# Side-chain preferences of a minibinder against a UspA domain

## The starting interface

The starting design is a 67-residue minibinder that rests a strand and a helix against a UspA domain-containing protein from unclassified Candidatus Bathyarchaeota. All structures and outcomes described here are computed predictions, and none has been measured.

Target sequence: MFKNVLVGLDGSEHSLKALETATQIAKEFSGKLTLIHVYSVAVRPIIVPEPTTFSPAGVSVITAEEASRVAQAVREAGRRVLAEGEQKAKAEKVQVETMLVEGHAVQEIVRAAKEGKFDLIVIGAKGISRIRELLLGSVTDGVVHHAACPVLVVK

Starting binder sequence: MIFYIKDYGEDLNVFMDKDGRGYFYQNGVIKLSEKIDDPDPDVGLIKFLIKFLKKLAKAKEEAEANQ

Co-folded model of the target and the binder:
């Protein structure tokens, strides 16, 4: 039990507390960590040409090249989150791997936990999204409801 | 630091009060409490959680061993 632990990271304080907790669990159970970061790039070209000839460049158009640069920047930011988390786990001498995934955060975390046969998911109560009044963020709430294995939420 | 654990329809909560006493709730009932004596309260609470997880692992192992 608790030999194969999945940790959701987004760089927030709650996700870093989740990582700290998961690292100590993996240490005590001689388990392995997998750190998952799910990113989403929802970029649509907004082609709203000026209806007049006054300002033909007044509308910002996102080309395929611009969308690719945004996706690459988002992906690189996710790599940094994972690299920092990996470094922290390695400092505690815990076996650790990383997963960088594009998609819907709830779906991809639940899917990864099932396919990787993880026996625990550890996530923060809140991510970067600013959901107030609830103890749980939308991703955390979705994972808690849909996961097929135990979920540890860290506040 | 507070822990909430979801395990197949069971709600589990682990927290520490202002006097340094750790509590383990299961379905609104205190199942375990003890004094946490650690200079770092977050570290102390993680250790308390791990103690419970070890008991949970042992209970599952014993249940599977009983035929």
């Amino acid at each position: 039990m608790f030999k194969n632990v999945l940790v959701g990271l987004d760089g927030s304080e709650h996700s870093l507390k989740a990582l700290e907790t998961a690292t100590q669990i993996a240490k005590e159970f001689s388990g392995k960590l997998t750190l998952i970061h799910v990113y989403s790039v929802a970029v649509r070209p907004i082609i709203v040409p000026e209806p007049t000839t006054f300002s033909p460049a007044g509308v910002s158009v996102i080309t395929a090249e611009e969308a690719s640069r945004v996706a690459q920047a988002v992906r690189e930011a996710g790599r940094r989150v994972l690299a920092e988390g990996e470094q922290k786990a390695k400092a505690e001498k815990v076996q650790v791997e990383t997963m960088l995934v594009e998609g819907h955060a709830v779906q991809e975390i639940v899917r990864a936990a099932k396919e990787g046969k993880f026996d625990l998911i550890v996530i923060g109560a809140k991510g970067i999204s600013r959901i107030r009044e609830l103890l749980l963020g939308s991703v955390t709430d979705g994972v808690v409801h849909h996961a097929a294995c135990p979920v540890l939420v860290v506040k | 630091m507070i822990f909430y654990i979801k395990d197949y329809g069971e709600d589990l909560n682990v927290f520490m009060d202002k006097d340094g006493r750790g509590y383990f709730y299961q379905n609104g009932v205190i199942k375990l409490s003890e004094k946490i004596d650690d200079p770092d309260p977050d570290v102390g609470l993680i250790k308390f959680l791990i103690k419970f997880l070890k008991k949970l692992a042992k209970a599952k192992e014993e249940a599977e061993a009983n035929q």

The binder's first strand pairs with a target strand, the backbones of Ile2, Tyr4 and Lys6 hydrogen bonding to target Lys155, Val153 and Val151, respectively. Between them, binder Phe3 and Ile5 lie against target Leu152. The binder helix sets Ile46, Ile50, Leu53 and Lys54 along the target helix that carries Glu20 through Phe29. Each design below is compared with its parent sequence, the best one up to that point.

## The paired strand and the helix face

With I2V, predicted binding is unchanged. Valine keeps the backbone hydrogen bond to target Lys155 and also rests against that residue. Both side chains are β-branched and suit a strand, which may explain their equivalence. The parent sequence retains Ile2.

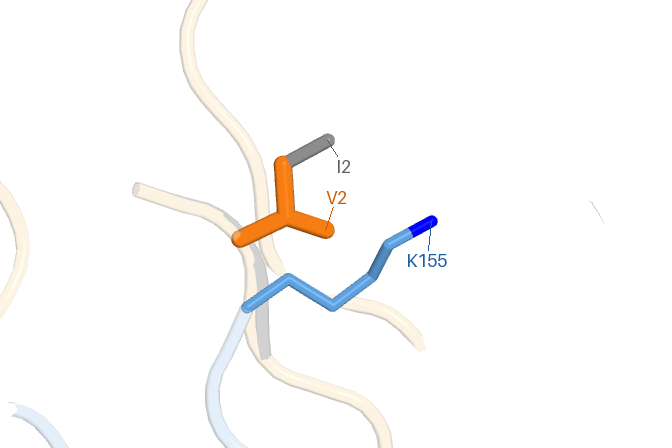
I2V beside target Lys155, with the old side chain in gray, the new one in orange and the target in blue. These views use one predicted model apiece and draw its polar contacts as dashes; the text counts only contacts that most of the models share.

I46V+L53R greatly reduces predicted binding. In the parent sequence, Ile46 touches target Glu20, Thr21 and Gln24, while Leu53 sits among target Phe2, Ile25 and Phe29. The new design cannot be placed reliably on the target. A charged arginine in that nonpolar cluster is a plausible cause, although this design alone cannot separate the two changes.

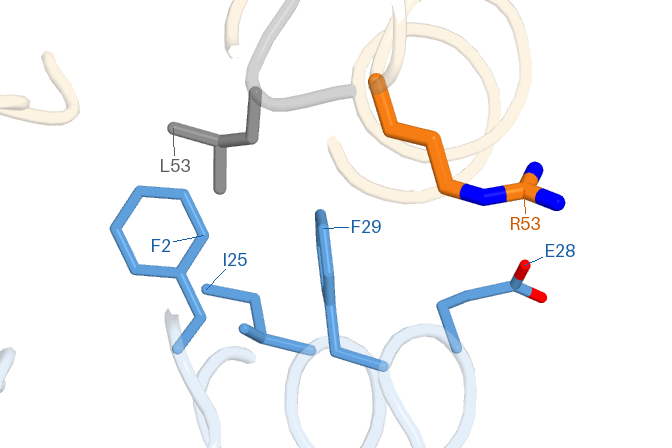
L53R laid onto the parent's pose, among target Phe2, Ile25, Glu28 and Phe29.

Predicted binding also falls sharply with F3G+K54T, and no dependable bound arrangement emerges. Glycine removes the ring that covers target Thr21, Leu152 and Val154, and tends to loosen a strand. Threonine cannot reproduce the salt bridge from binder Lys54 to target Glu28, and has less reach toward target Phe29. Either loss could be responsible.

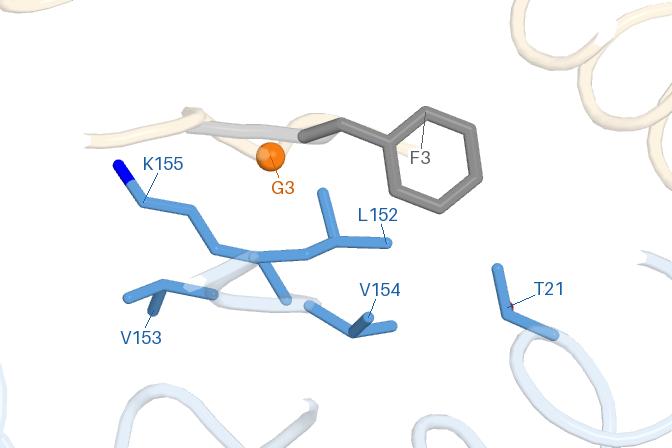
F3G opposite target Thr21 and the stretch from Leu152 to Lys155.

For K6R+L53K, predicted binding is much reduced, leaving the binder's position uncertain. Arginine preserves the charge of Lys6, which lies against target Val144, and could in principle keep its backbone bond to target Val151. Lysine at position 53 is the more drastic change, since it brings charge to the hydrophobic patch that leucine covers, and is therefore the likelier cause.

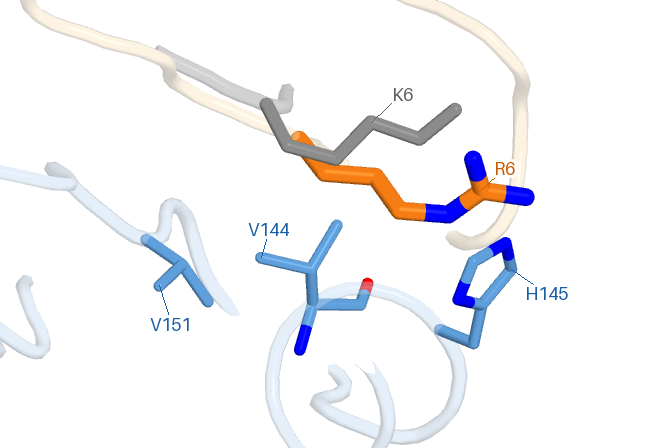
K6R near target Val144, His145 and Val151.

The single change I2E improves predicted binding. Glutamate retains the backbone hydrogen bond to target Lys155, lies along that residue and forms a salt bridge with it, while binder Met1 loses contact with target Val154. A polar, oppositely charged side chain plausibly suits this lysine better than isoleucine does. The design becomes the parent sequence.

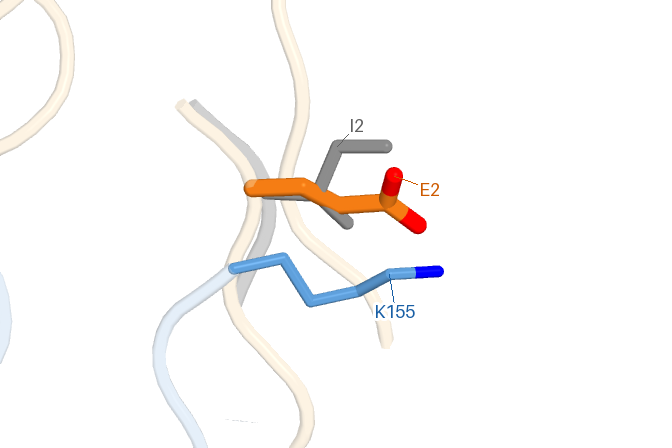
I2E next to target Lys155.

E2W+I46S brings a large reduction in predicted binding, and the complex is too uncertain for new contacts to be assigned. Tryptophan cannot form the charge pair with target Lys155, and serine offers little of the nonpolar surface that Ile46 presents to target Glu20, Thr21 and Gln24. Because strand and helix change together, their shares of the loss are unknown.

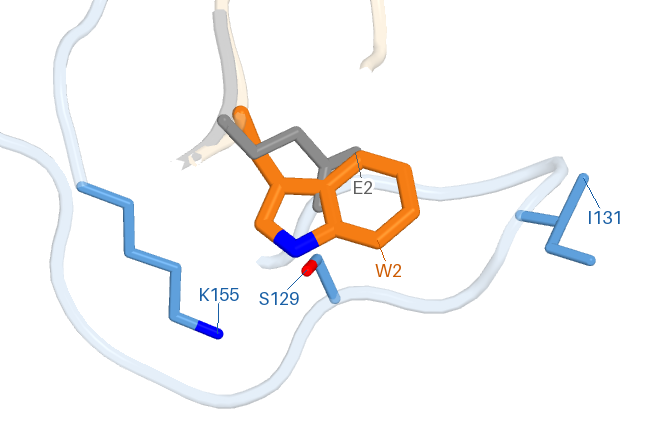
E2W with target Ser129, Ile131 and Lys155.

Y4W leaves predicted binding unchanged. Tyrosine touches target Val144 and Val153, whereas tryptophan keeps the contact and backbone bond with Val153 but no longer meets Val144. The larger ring seems to be tolerated without adding useful packing, and Tyr4 stays.

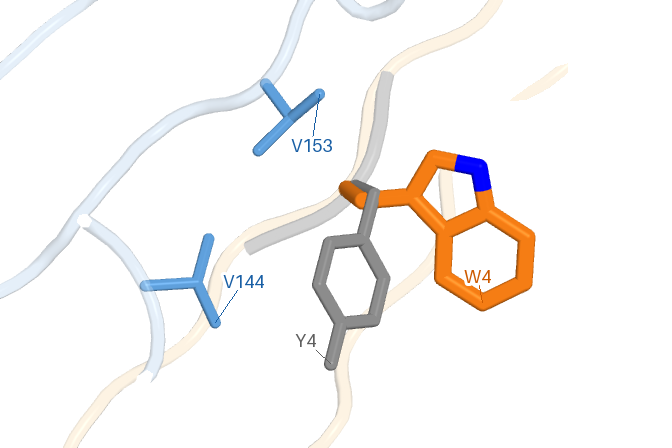
Y4W beside target Val144 and Val153.

With E2D+L53E, predicted binding is strongly reduced and the binder has no well-defined placement. Aspartate keeps a negative charge for target Lys155, though on a shorter side chain. Glutamate at position 53 would face target Phe2, Ile25 and Phe29, where shedding water from a carboxylate is costly. Charges of both signs at this position now accompany large losses, which suggests a need for hydrophobic character, although each comes with a second change.

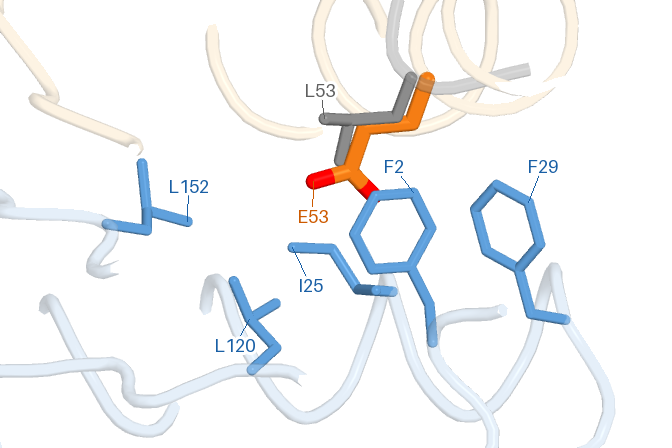
L53E superimposed on the parent's pose, with target Phe2, Ile25, Phe29, Leu120 and Leu152.

## The Pro150 contact and the supporting strands

Predicted binding is unchanged by Y8W. In the loop after the binder's first strand, either ring rests on target Pro150. Elsewhere, binder Met1 regains its contact with target Val154, and binder Glu2 loses its salt bridge to target Lys155. The bigger ring finds no additional partner, and the parent sequence keeps Tyr8.

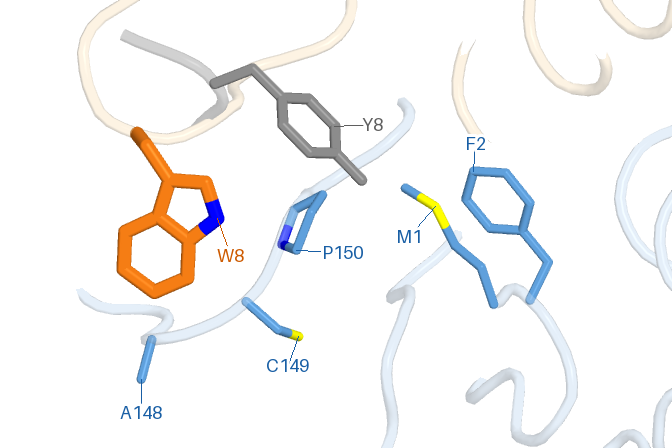
Y8W near target Met1, Phe2, Ala148, Cys149 and Pro150.

E10D+L12I gives improved predicted binding, and both changes are carried forward. These positions lie in the binder's second strand and make no persistent contact with the target before or after, so the contacts do not explain the gain. Isoleucine's preference for strands might help the fold, but neither change is tested alone.

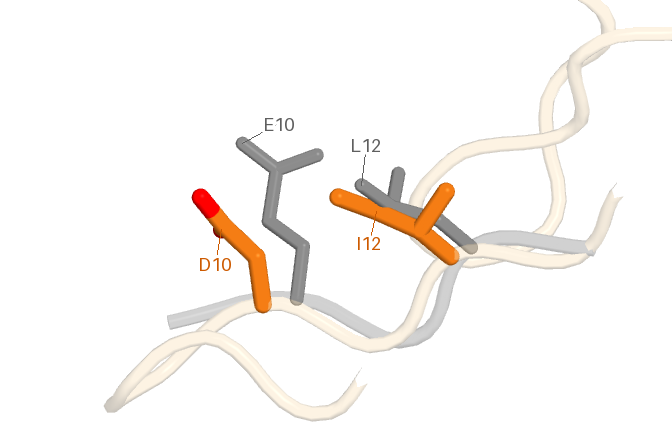
E10D+L12I in the binder, with no target residue near enough to be drawn.

With D7A+I30L, predicted binding is improved, and the pair joins the parent sequence. Alanine at position 7 touches target Pro150, as aspartate does, while position 30 in the fourth strand has no lasting target contact in either form. A small nonpolar group may suit the proline ring better than a carboxylate, though an effect of Leu30 within the binder is also possible.

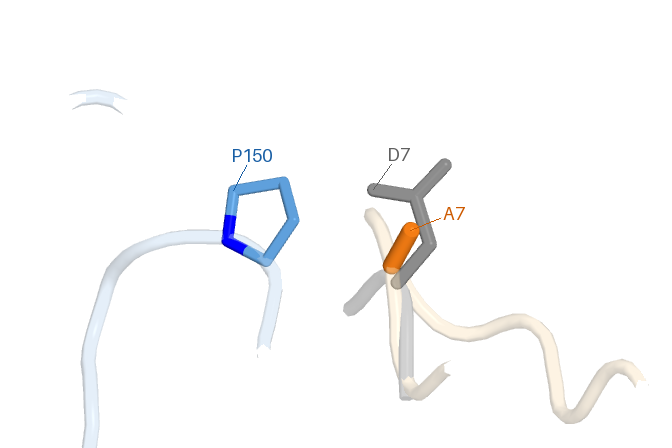
D7A against target Pro150.

## Along the strand pair and the binder helix

E2S leaves predicted binding essentially unchanged, so Glu2 is retained. Serine keeps the backbone bond to target Lys155 but gives up the packing against it, and binder Tyr4 loses a contact it makes with target Leu134 in this parent sequence. Glu2 shows no salt bridge in this background either. Its earlier advantage over isoleucine may therefore reflect polarity as much as charge pairing.

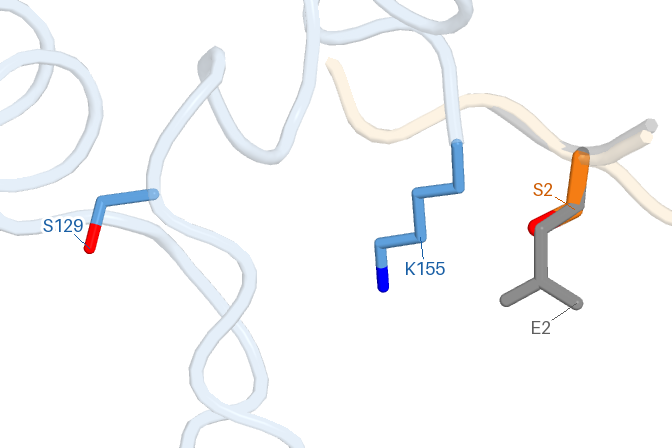
E2S with target Ser129 and Lys155.

Y4V+A57Y reduces predicted binding by a wide margin. Valine preserves the backbone bond to target Val153 but loses the packing of Tyr4 against target Leu134, Val144 and Val153. On the helix, Tyr57 keeps alanine's contact with target Met1 and adds target Phe29, while binder Lys60 parts from that methionine. The lost aromatic packing is a reasonable explanation, but crowding by Tyr57 cannot be excluded.

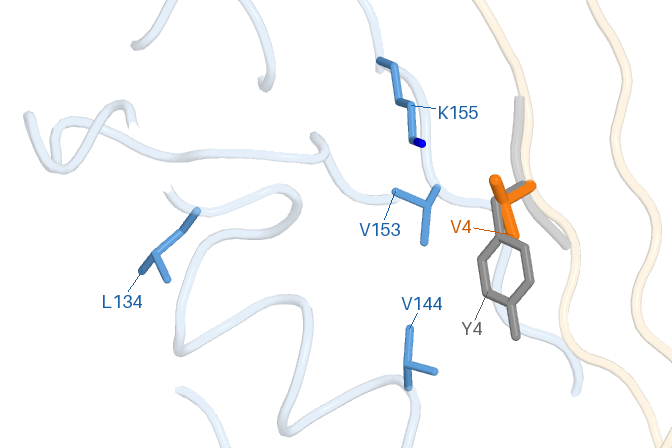
Y4V among target Leu134, Val144, Val153 and Lys155.

Predicted binding improves with F52V, which is adopted into the parent sequence. Neither residue at this helix position makes a sustained contact with the target. Elsewhere, binder Tyr4 loses target Leu134 and binder Ile46 loses target Thr21, so the contacts offer no clear reason for the gain. The smaller side chain may let the helix settle differently within the binder.

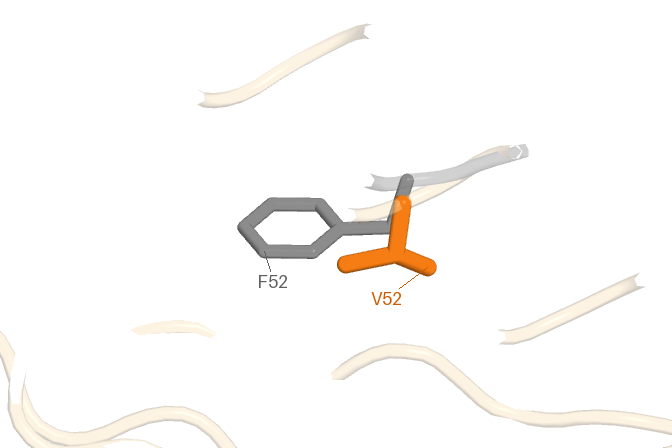
F52V in the binder, with no target residue within drawing range.

For I46V alone, predicted binding is unchanged, and Ile46 stays. Both side chains touch target Gln24, so the extra carbon of isoleucine appears dispensable here. Although the background differs, this result points to arginine as the main source of the loss with I46V+L53R.

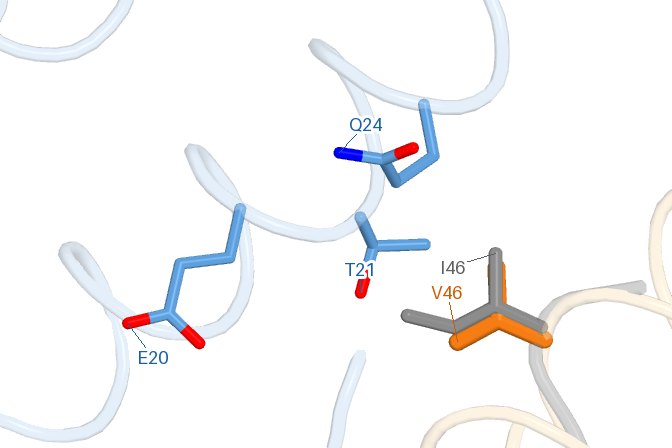
I46V facing target Glu20, Thr21 and Gln24.

F3T+E61I produces a large drop in predicted binding. Threonine still touches target Leu152 and Val154 but does not reach target Thr21, while helix position 61 has no stable target contact as either residue. Phenylalanine may matter because it spans the target's strand and helix, consistent with the design containing F3G, although an effect of Ile61 on the binder itself remains possible.

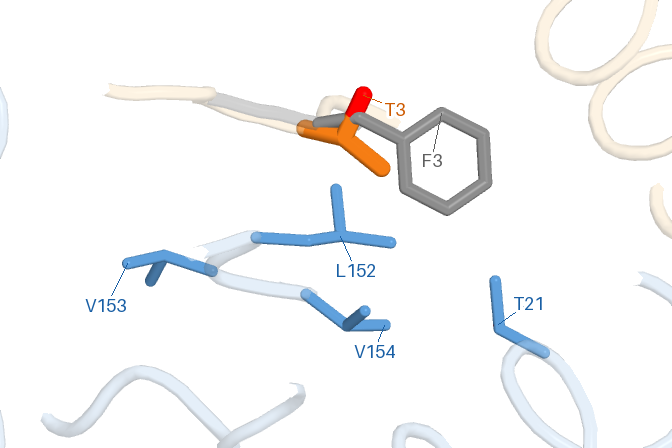
F3T opposite target Thr21, Leu152, Val153 and Val154.

## The interface as a whole

The best design of the series carries I2E+D7A+E10D+L12I+I30L+F52V. Its predicted binding is greatly improved over the start, and its interface is modelled with confidence.

Final binder sequence: MEFYIKAYGDDINVFMDKDGRGYFYQNGVLKLSEKIDDPDPDVGLIKFLIKVLKKLAKAKEEAEANQ

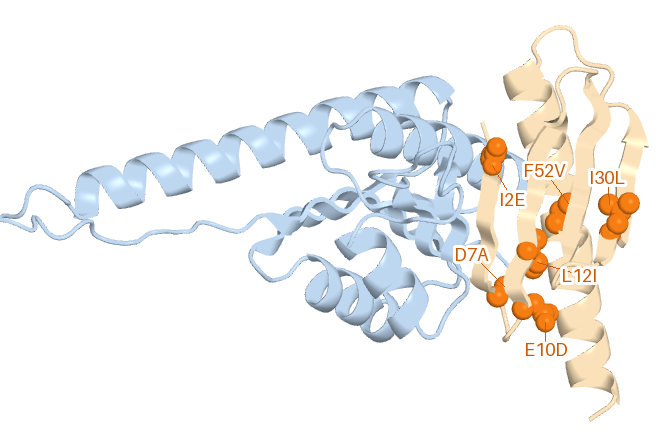
The final complex, with the target in pale blue, the binder in pale orange and side chains that differ from the start as orange spheres.

The predictions favor a binder strand whose backbone pairs with target Val151, Val153 and Lys155. Along it, they favor a polar residue at position 2, either glutamate or serine, phenylalanine at position 3, and an aromatic ring at position 4. Binder Ala7 and Tyr8 cover target Pro150, and tryptophan brings no advantage at position 4 or 8.

On the binder helix, the favored pattern is isoleucine or valine at position 46, leucine at 53 against target Phe2, Ile25 and Phe29, and lysine at 54 beside target Glu28. Binder Ile5, Leu49 and Ile50 complete the nonpolar surface but are not varied. Positions away from the target also count, as Val52 shows.

The predictions disfavor charge at position 53 most consistently, followed by small side chains at position 3. Designs containing E2W+I46S, Y4V+A57Y or K54T also fare poorly. All of these warnings rest on paired changes, so the cost of each individual change remains an inference.